# Minibinder design against a bacterial stress-response A/B barrel domain-containing protein

The target is a stress-response A/B barrel domain-containing protein from bacteria.

Target sequence: MIKHIVLFKLADEAEGNSKTTNAAIIRQRLESLKELIPEIRKMEVLINHADAPAGNYDIMLDSEFCNLEDLEVYISHPEHQKVAAFIGKVRSERAAIDYEF

Starting minibinder sequence: SKEEERRVEEFMKELTVIVDEYAKKMKGLSEKEKLDLASKLSERLFKIISKKNFSKRTKKRINVRAMMIFYKRTGMENVRV

In silico complex, binder last:
Amino acid sequence: MIKHIVLFKLADEAEGNSKTTNAAIIRQRLESLKELIPEIRKMEVLINHADAPAGNYDIMLDSEFCNLEDLEVYISHPEHQKVAAFIGKVRSERAAIDYEF
Amino acid sequence: SKEEERRVEEFMKELTVIVDEYAKKMKGLSEKEKLDLASKLSERLFKIISKKNFSKRTKKRINVRAMMIFYKRTGMENVRV
Repeated sequence: MIKHIVLFKLADEAEGNSKTTNAAIIRQRLESLKELIPEIRKMEVLINHADAPAGNYDIMLDSEFCNLEDLEVYISHPEHQKVAAFIGKVRSERAAIDYEF
Repeated sequence: SKEEERRVEEFMKELTVIVDEYAKKMKGLSEKEKLDLASKLSERLFKIISKKNFSKRTKKRINVRAMMIFYKRTGMENVRV
């Protein structure tokens, strides 16, 4: 199994929305990909607690795939690429780790 | 089969021409513009690949190969979601 974890910092305002609104949009769009991309075994989007330090990352993607090949099918998928394009308009930082478990 | 492998490699040459056209367009773009262009390439490749007479598994592998070439040529391996 492969775990794909991605953290984003979001701009305070982008695409005509607040950071809070953009986080909700990202969650909805990423979690909807589970219905479109069968290689996604888990997709969970978590949001930094409102009372946590503001310097923390704002949002975490926690996802699972059978193997690296299936991860690459997800990454290259046109429906994922549409979501990635939106995230690119609203994020300021990205960090990621891929590991086998 | 060897014939299917030959058909795949010939088709990959066609797709690589398109990938190279998009990779050239990436020069001087902002990160958000690069991600938008990558999304447009992915949609175009998906439509072209969907029309070919290959198995579903082979079509997925062709799509992954083409997009990986694009990421390598543009330095986008580390900006994916």

All structures and binding changes described here are computational predictions, not measurements.

Variant 1. In the presence of the binder mutation valine 64 to alanine, predicted binding to the target appears enhanced over the starting design. Both side chains rest against target Glu72 and Val73 from helix 3. Elsewhere, binder Met68 gains contact with target Ile75, while binder Arg80 loses its salt bridge to target Glu72. The smaller residue may let the helix settle more comfortably. This variant becomes the running best.

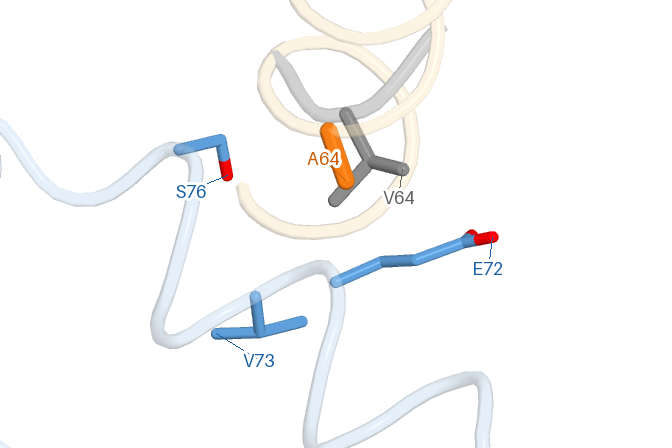
Binder valine 64 (gray) to alanine (orange), with target Glu72, Val73 and Ser76 (blue). These views use one predicted model apiece and draw its polar contacts as dashes; the description keeps to bonds found in a majority of the models.

Variant 2. The predicted affinity conferred by leucine 35 to aspartate trails far behind that of the running best. On helix 2, the leucine only grazes target Ala84, Ala85, Gly88 and Arg91. The aspartate meets Gly88 and pairs with Arg91, but that arginine loses its salt bridge to binder Glu31 and its hydrogen bond to the backbone of binder Val79. The new pair seems to displace more than it supplies, and the leucine stays.

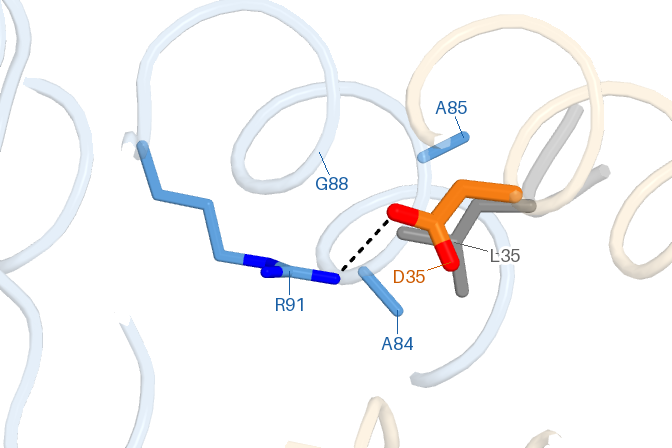
Binder leucine 35 to aspartate, with target Ala84, Ala85, Gly88 and Arg91.

Variant 3. With arginine 80 changed to histidine, modelled target engagement is comparable to the running best. In the binder's C-terminal loop, either residue lies against target Ile75 and hydrogen-bonds through its backbone to target Arg94. Neither contact needs an arginine side chain, which probably explains the tolerance. The mutation is not kept.

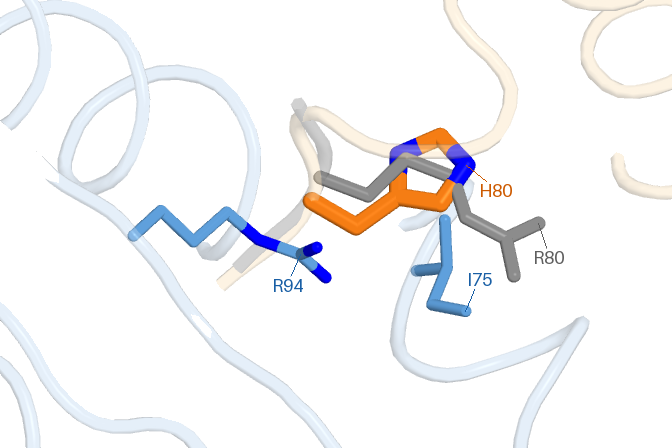
Binder arginine 80 to histidine, with target Ile75 and Arg94.

Variant 4. When arginine 61 to histidine and asparagine 78 to glutamate are introduced into the running best, computed binding is greatly weakened. On helix 3, binder His61 still touches target Glu69, but a hydrogen bond replaces the salt bridge. In the loop, binder Glu78 keeps the backbone hydrogen bond to target Arg94. The lost charge pair may contribute, though this variant cannot separate the mutations. Both are dropped.

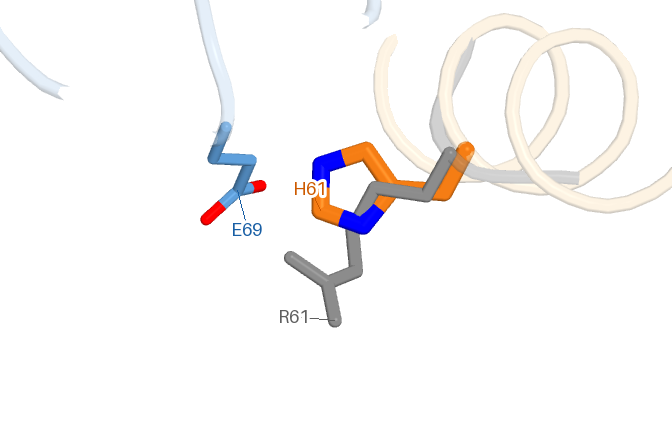
Binder arginine 61 to histidine, with target Glu69.

Variant 5. In the presence of arginine 57 to histidine and tyrosine 71 to methionine, both on helix 3, predicted binding appears enhanced. Binder His57 gives up a salt bridge to target Glu69, and binder Met71 stays against target Ile75 without the tyrosine's hydrogen bond to target Gln81. Meanwhile, binder Ser42, Glu43 and Met67 gain packing against target Pro78, Lys82 and Gln81, respectively. A closer fit may outweigh the lost polar bonds. Neither mutation can be credited alone, and both are carried forward.

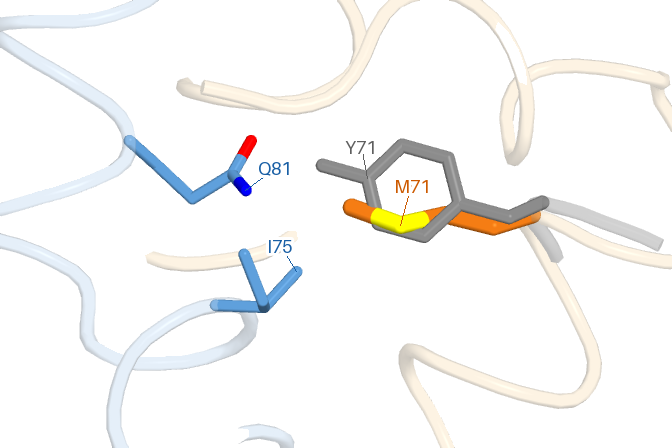
Binder tyrosine 71 to methionine, with target Ile75 and Gln81.

Variant 6. The expected affinity conferred by arginine 80 to histidine, in this new background, roughly equals that of the running best. The arginine now has a salt bridge to target Asp98, which histidine forfeits while retaining the contacts with target Ile75 and Arg94. Binder Val81 trades a backbone hydrogen bond to target His4 for packing against target His80. The bridge appears dispensable, but the running best keeps its arginine.

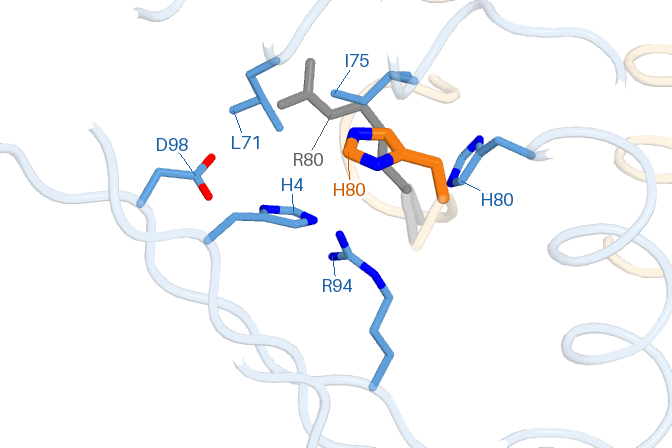
Binder arginine 80 to histidine, with target His4, Ile75, His80, Arg94 and Asp98.

Variant 7. Changing phenylalanine 46 to tyrosine has little effect on modelled target engagement. From helix 2, either ring sits against target Pro78, a common pairing between aromatic residues and proline. The added hydroxyl finds no hydrogen-bond partner on the target, which may be why it makes little difference. The mutation is not adopted here.

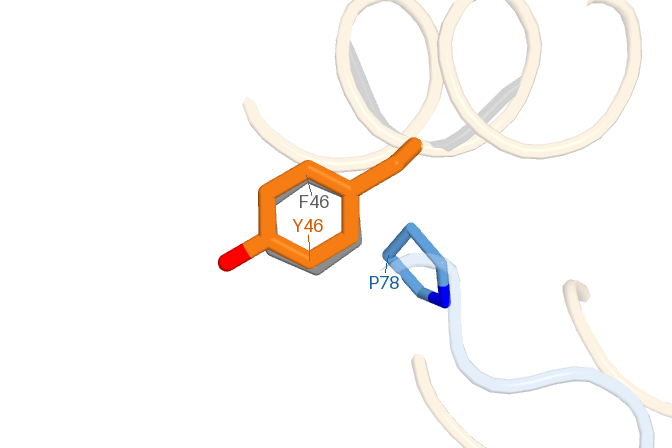
Binder phenylalanine 46 to tyrosine, with target Pro78.

Variant 8. When asparagine 63 to glutamate and arginine 80 to proline are introduced, predicted binding is sharply weakened. On helix 3, binder Asn63 hydrogen-bonds to both the backbone and side chain of target Ser76, whereas glutamate hardly reaches it. Binder Pro80 preserves the contacts with target Ile75 and Arg94 but not Asp98, and helix 2 loses some packing. Glutamate lacks the amide's hydrogen-bond donor, a plausible cause, although proline may also constrain the loop. Neither is kept.

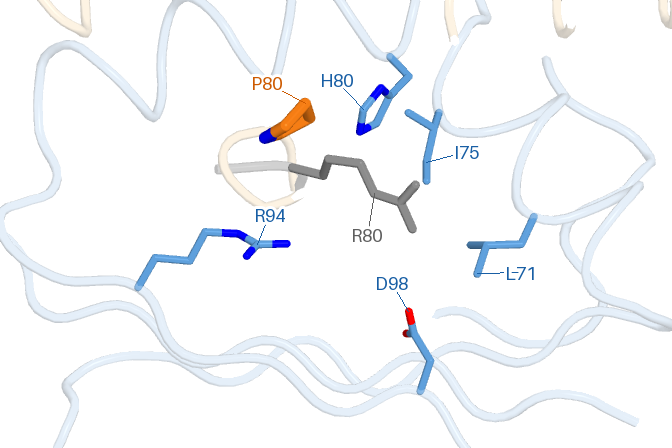
Binder arginine 80 to proline, with target Ile75, His80, Arg94 and Asp98.

Variant 9. In the presence of leucine 35 to histidine, alanine 38 to methionine and phenylalanine 46 to asparagine, computed binding appears greatly diminished. All lie on helix 2. From formerly marginal positions, binder His35 now presses against target Gln81 and Lys82, and binder Met38 against target Pro78 and Gln81. Binder Asn46 loses hold of target Pro78, and the whole binder shifts. Added bulk and a missing ring may together unseat the helix. All three are discarded.

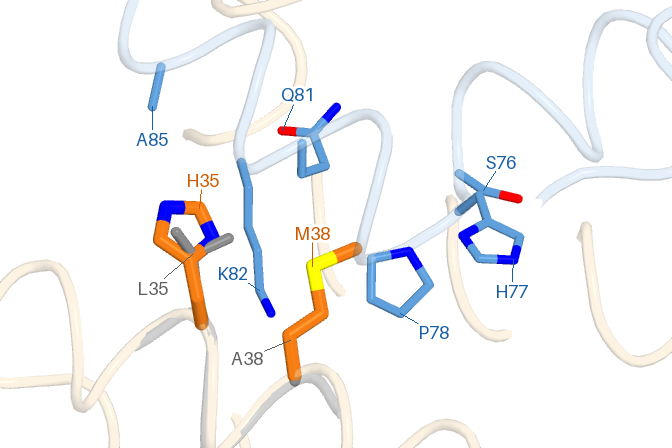
Binder leucine 35 to histidine and alanine 38 to methionine, with target Pro78, Gln81 and Lys82, and the old binder overlaid on the new pose.

Variant 10. The predicted affinity conferred by glutamate 43 to tryptophan, asparagine 78 to histidine and arginine 80 to glutamate trails that of the running best. On helix 2, binder Trp43 exchanges a salt bridge with target Lys82 for contact with target Pro78. Both loop positions keep their backbone bonds to target Arg94, while binder Glu80 swaps the bridge to target Asp98 for a hydrogen bond to target Gln81. Losing the lysine pairing may matter, but no mutation is isolated. None is retained.

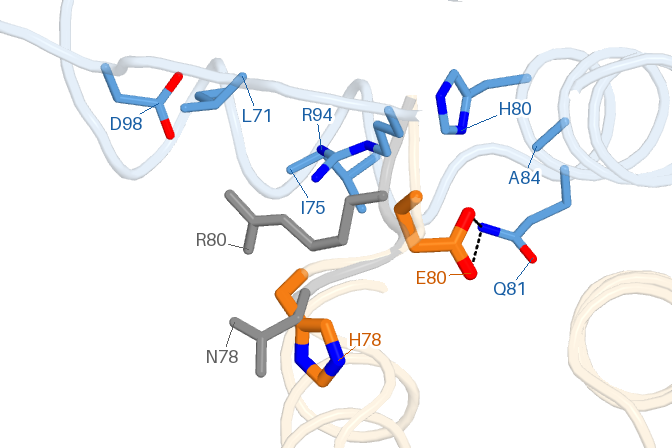
Binder arginine 80 to glutamate and asparagine 78 to histidine, with target Ile75, Gln81, Arg94 and Asp98.

Variant 11. With alanine 64 to lysine and valine 79 to lysine, modelled target engagement is much reduced. Binder Lys64 forms salt bridges with target Glu69 and Glu72, and binder Lys79 keeps the loop's backbone bond to target Arg91. However, binder Ser42 and Asn63 lose hydrogen bonds to target Ser76, and binder Met68 leaves target Ile75. A long residue at binder position 64 may wedge the helices apart despite its complementary charge, though the other lysine could contribute. Both are rejected.

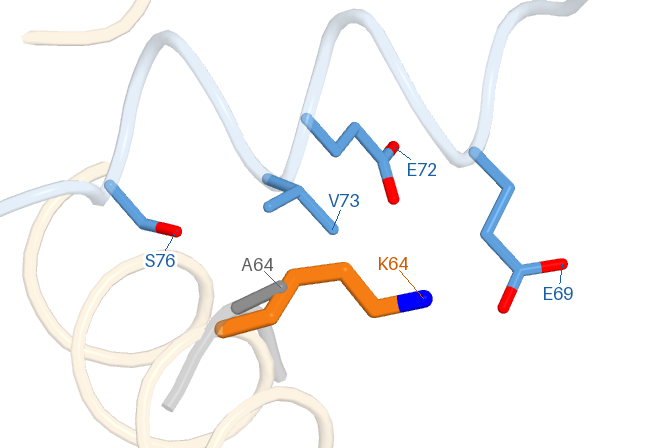
Binder alanine 64 to lysine, with target Glu69, Glu72, Val73 and Ser76.

Variant 12. When lysine 32 to aspartate is introduced into the running best, predicted binding is weakened. The lysine on binder helix 2 only brushes target Gly88 and Lys89, while aspartate sits against both. These contacts do not explain the loss. The lysine stays.

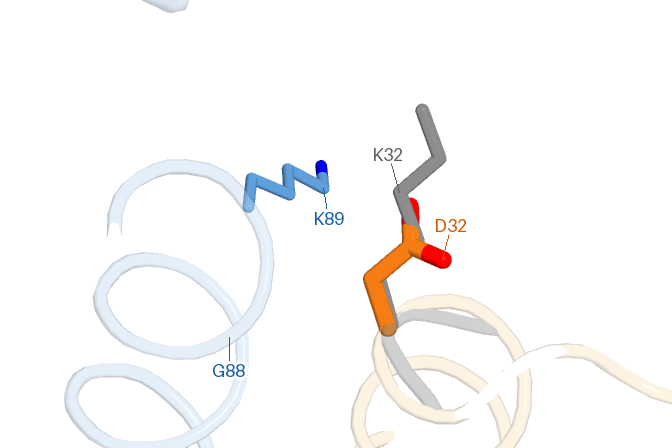
Binder lysine 32 to aspartate, with target Gly88 and Lys89.

Variant 13. In the presence of asparagine 78 to glutamate alone, computed binding appears diminished. The loop's backbone hydrogen bond to target Arg94 persists, and no salt bridge forms despite the opposite charges. The contacts offer no clear cause, but the result suggests that this mutation shares in the decline of variant 4. The asparagine is retained.

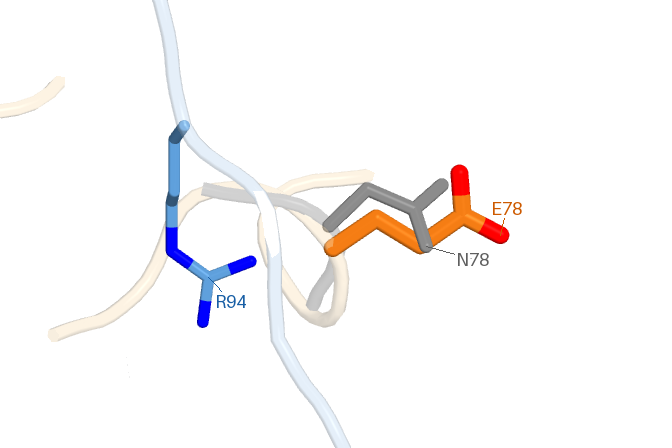
Binder asparagine 78 to glutamate, with target Arg94.

Variant 14. The expected affinity conferred by alanine 64 to aspartate, arginine 80 to tryptophan and valine 81 to tryptophan falls far below that of the running best. The binder cannot be placed reliably, so its new contacts are unknown. Beforehand, binder Ala64 touches target Glu72, binder Arg80 lies on target Ile75, and binder Val81 nestles among target Phe8, Ala84 and Ile87. Repulsion from the glutamate and crowding of that hydrophobic pocket are both possible. Nothing is carried forward.

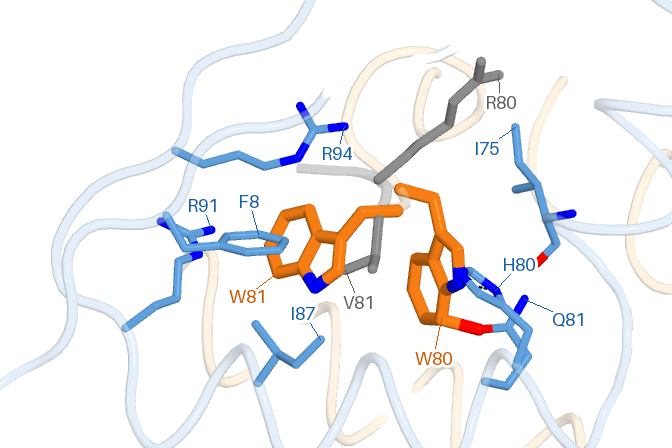
Binder valine 81 and arginine 80 each to tryptophan, with target Phe8, Ile75, His80, Ile87 and Arg94.

Variant 15. Together, serine 39 to threonine, phenylalanine 46 to tyrosine and valine 79 to tyrosine improve modelled target engagement. On helix 2, binder position 39 switches from target Gln81 to Lys82, and binder Tyr46 remains on target Pro78. Binder Tyr79 lies against target Gly88 and Arg91, replacing a backbone bond to the latter. Binder Lys32 gains a salt bridge to target Glu15 and binder Leu35 closes onto target Ala85 and Gly88, although the bridge from binder Glu31 to target Arg91 is among the losses. Since Tyr46 alone is neutral in variant 7, the gain probably involves the other mutations or the combination. All three enter the running best.

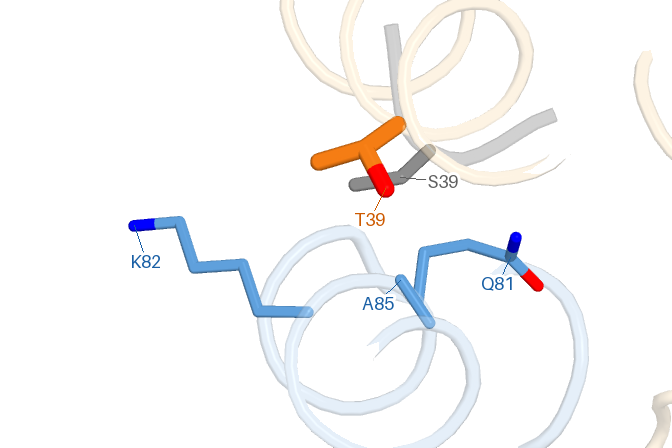
Binder serine 39 to threonine, with target Gln81, Lys82 and Ala85.

Variant 16. When arginine 61 to lysine is introduced, predicted binding is left essentially unchanged. Lysine stays against target Glu69 but lacks the arginine's hydrogen bond to that residue's backbone and its salt bridge to target Glu72. A positive charge near this acidic patch may be enough. The arginine remains.

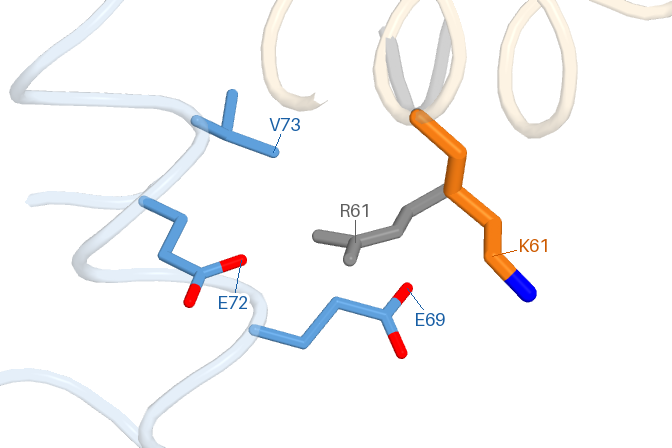
Binder arginine 61 to lysine, with target Glu69, Glu72 and Val73.

Variant 17. In the presence of lysine 32 to alanine, arginine 61 to valine and arginine 80 to tryptophan, computed binding appears greatly diminished. Binder Ala32 loses the bridge to target Glu15, and binder Val61 loses the one to target Glu72 and scarcely reaches Glu69. Binder Trp80 keeps the arginine's contacts and adds target His80. Removing positive partners for the target's glutamates is a reasonable explanation, though the tryptophan cannot be excluded. None is kept.

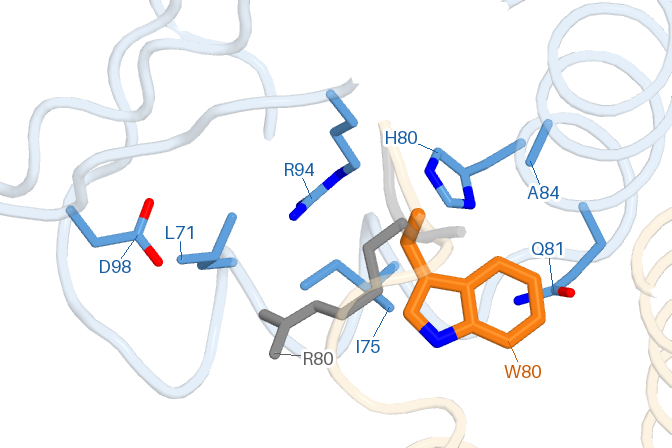
Binder arginine 80 to tryptophan, with target Ile75, His80, Gln81 and Arg94.

The best design overall is variant 15, predicted to bind far better than the starting design. It carries serine 39 to threonine, phenylalanine 46 to tyrosine, arginine 57 to histidine, valine 64 to alanine, tyrosine 71 to methionine and valine 79 to tyrosine.

Final sequence: SKEEERRVEEFMKELTVIVDEYAKKMKGLSEKEKLDLATKLSERLYKIISKKNFSKHTKKRINARAMMIFMKRTGMENYRV

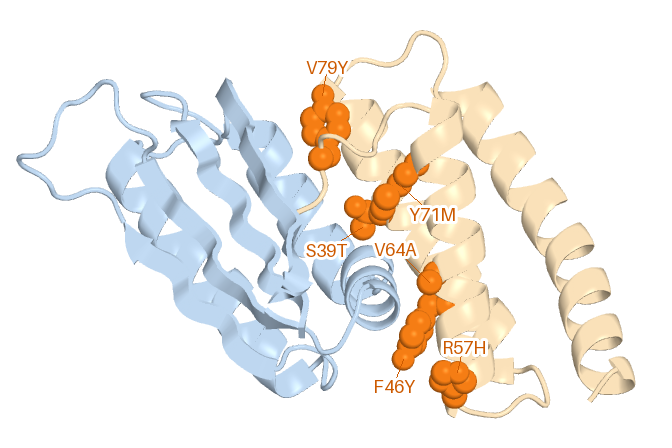
The final complex, with the target pale blue, the binder pale orange and side chains that differ from the start as orange spheres.

The predictions favor a binder whose helices 2 and 3 fit closely along the target from Glu69 to Lys89. On binder helix 3, that means a small residue at 64, an amide at 63 for target Ser76, and methionines at 67, 68 and 71 around target Ile75 and Ser76. Positive side chains at binder positions 60 and 61 complement target Glu39, Glu69 and Glu72, with lysine or arginine serving at 61. On helix 2, the favored design has an aromatic ring at 46 over target Pro78, leucine at 35 against target Ala85 and Gly88, and binder Lys32, Asp36 and Glu43 paired with target Glu15, Lys89 and Lys82, respectively.

The binder's C-terminal loop supplies backbone hydrogen bonds to target Arg91 and Arg94 and places a compact valine at 81 among target Phe8, Ala84 and Ile87. In this loop, the predictions prefer asparagine to glutamate at 78, accommodate tyrosine at 79, and accept arginine or histidine at 80.

They disfavor aspartate at binder positions 32 and 35. Less certainly, because the mutations come in combinations, they also disfavor charge at 64, loss of the amide at 63 or the ring at 46, loss of positive charge at 61, and tryptophans at the end of the loop. Overall, they favor preserving close packing and existing hydrogen bonds over adding a salt bridge that disturbs them.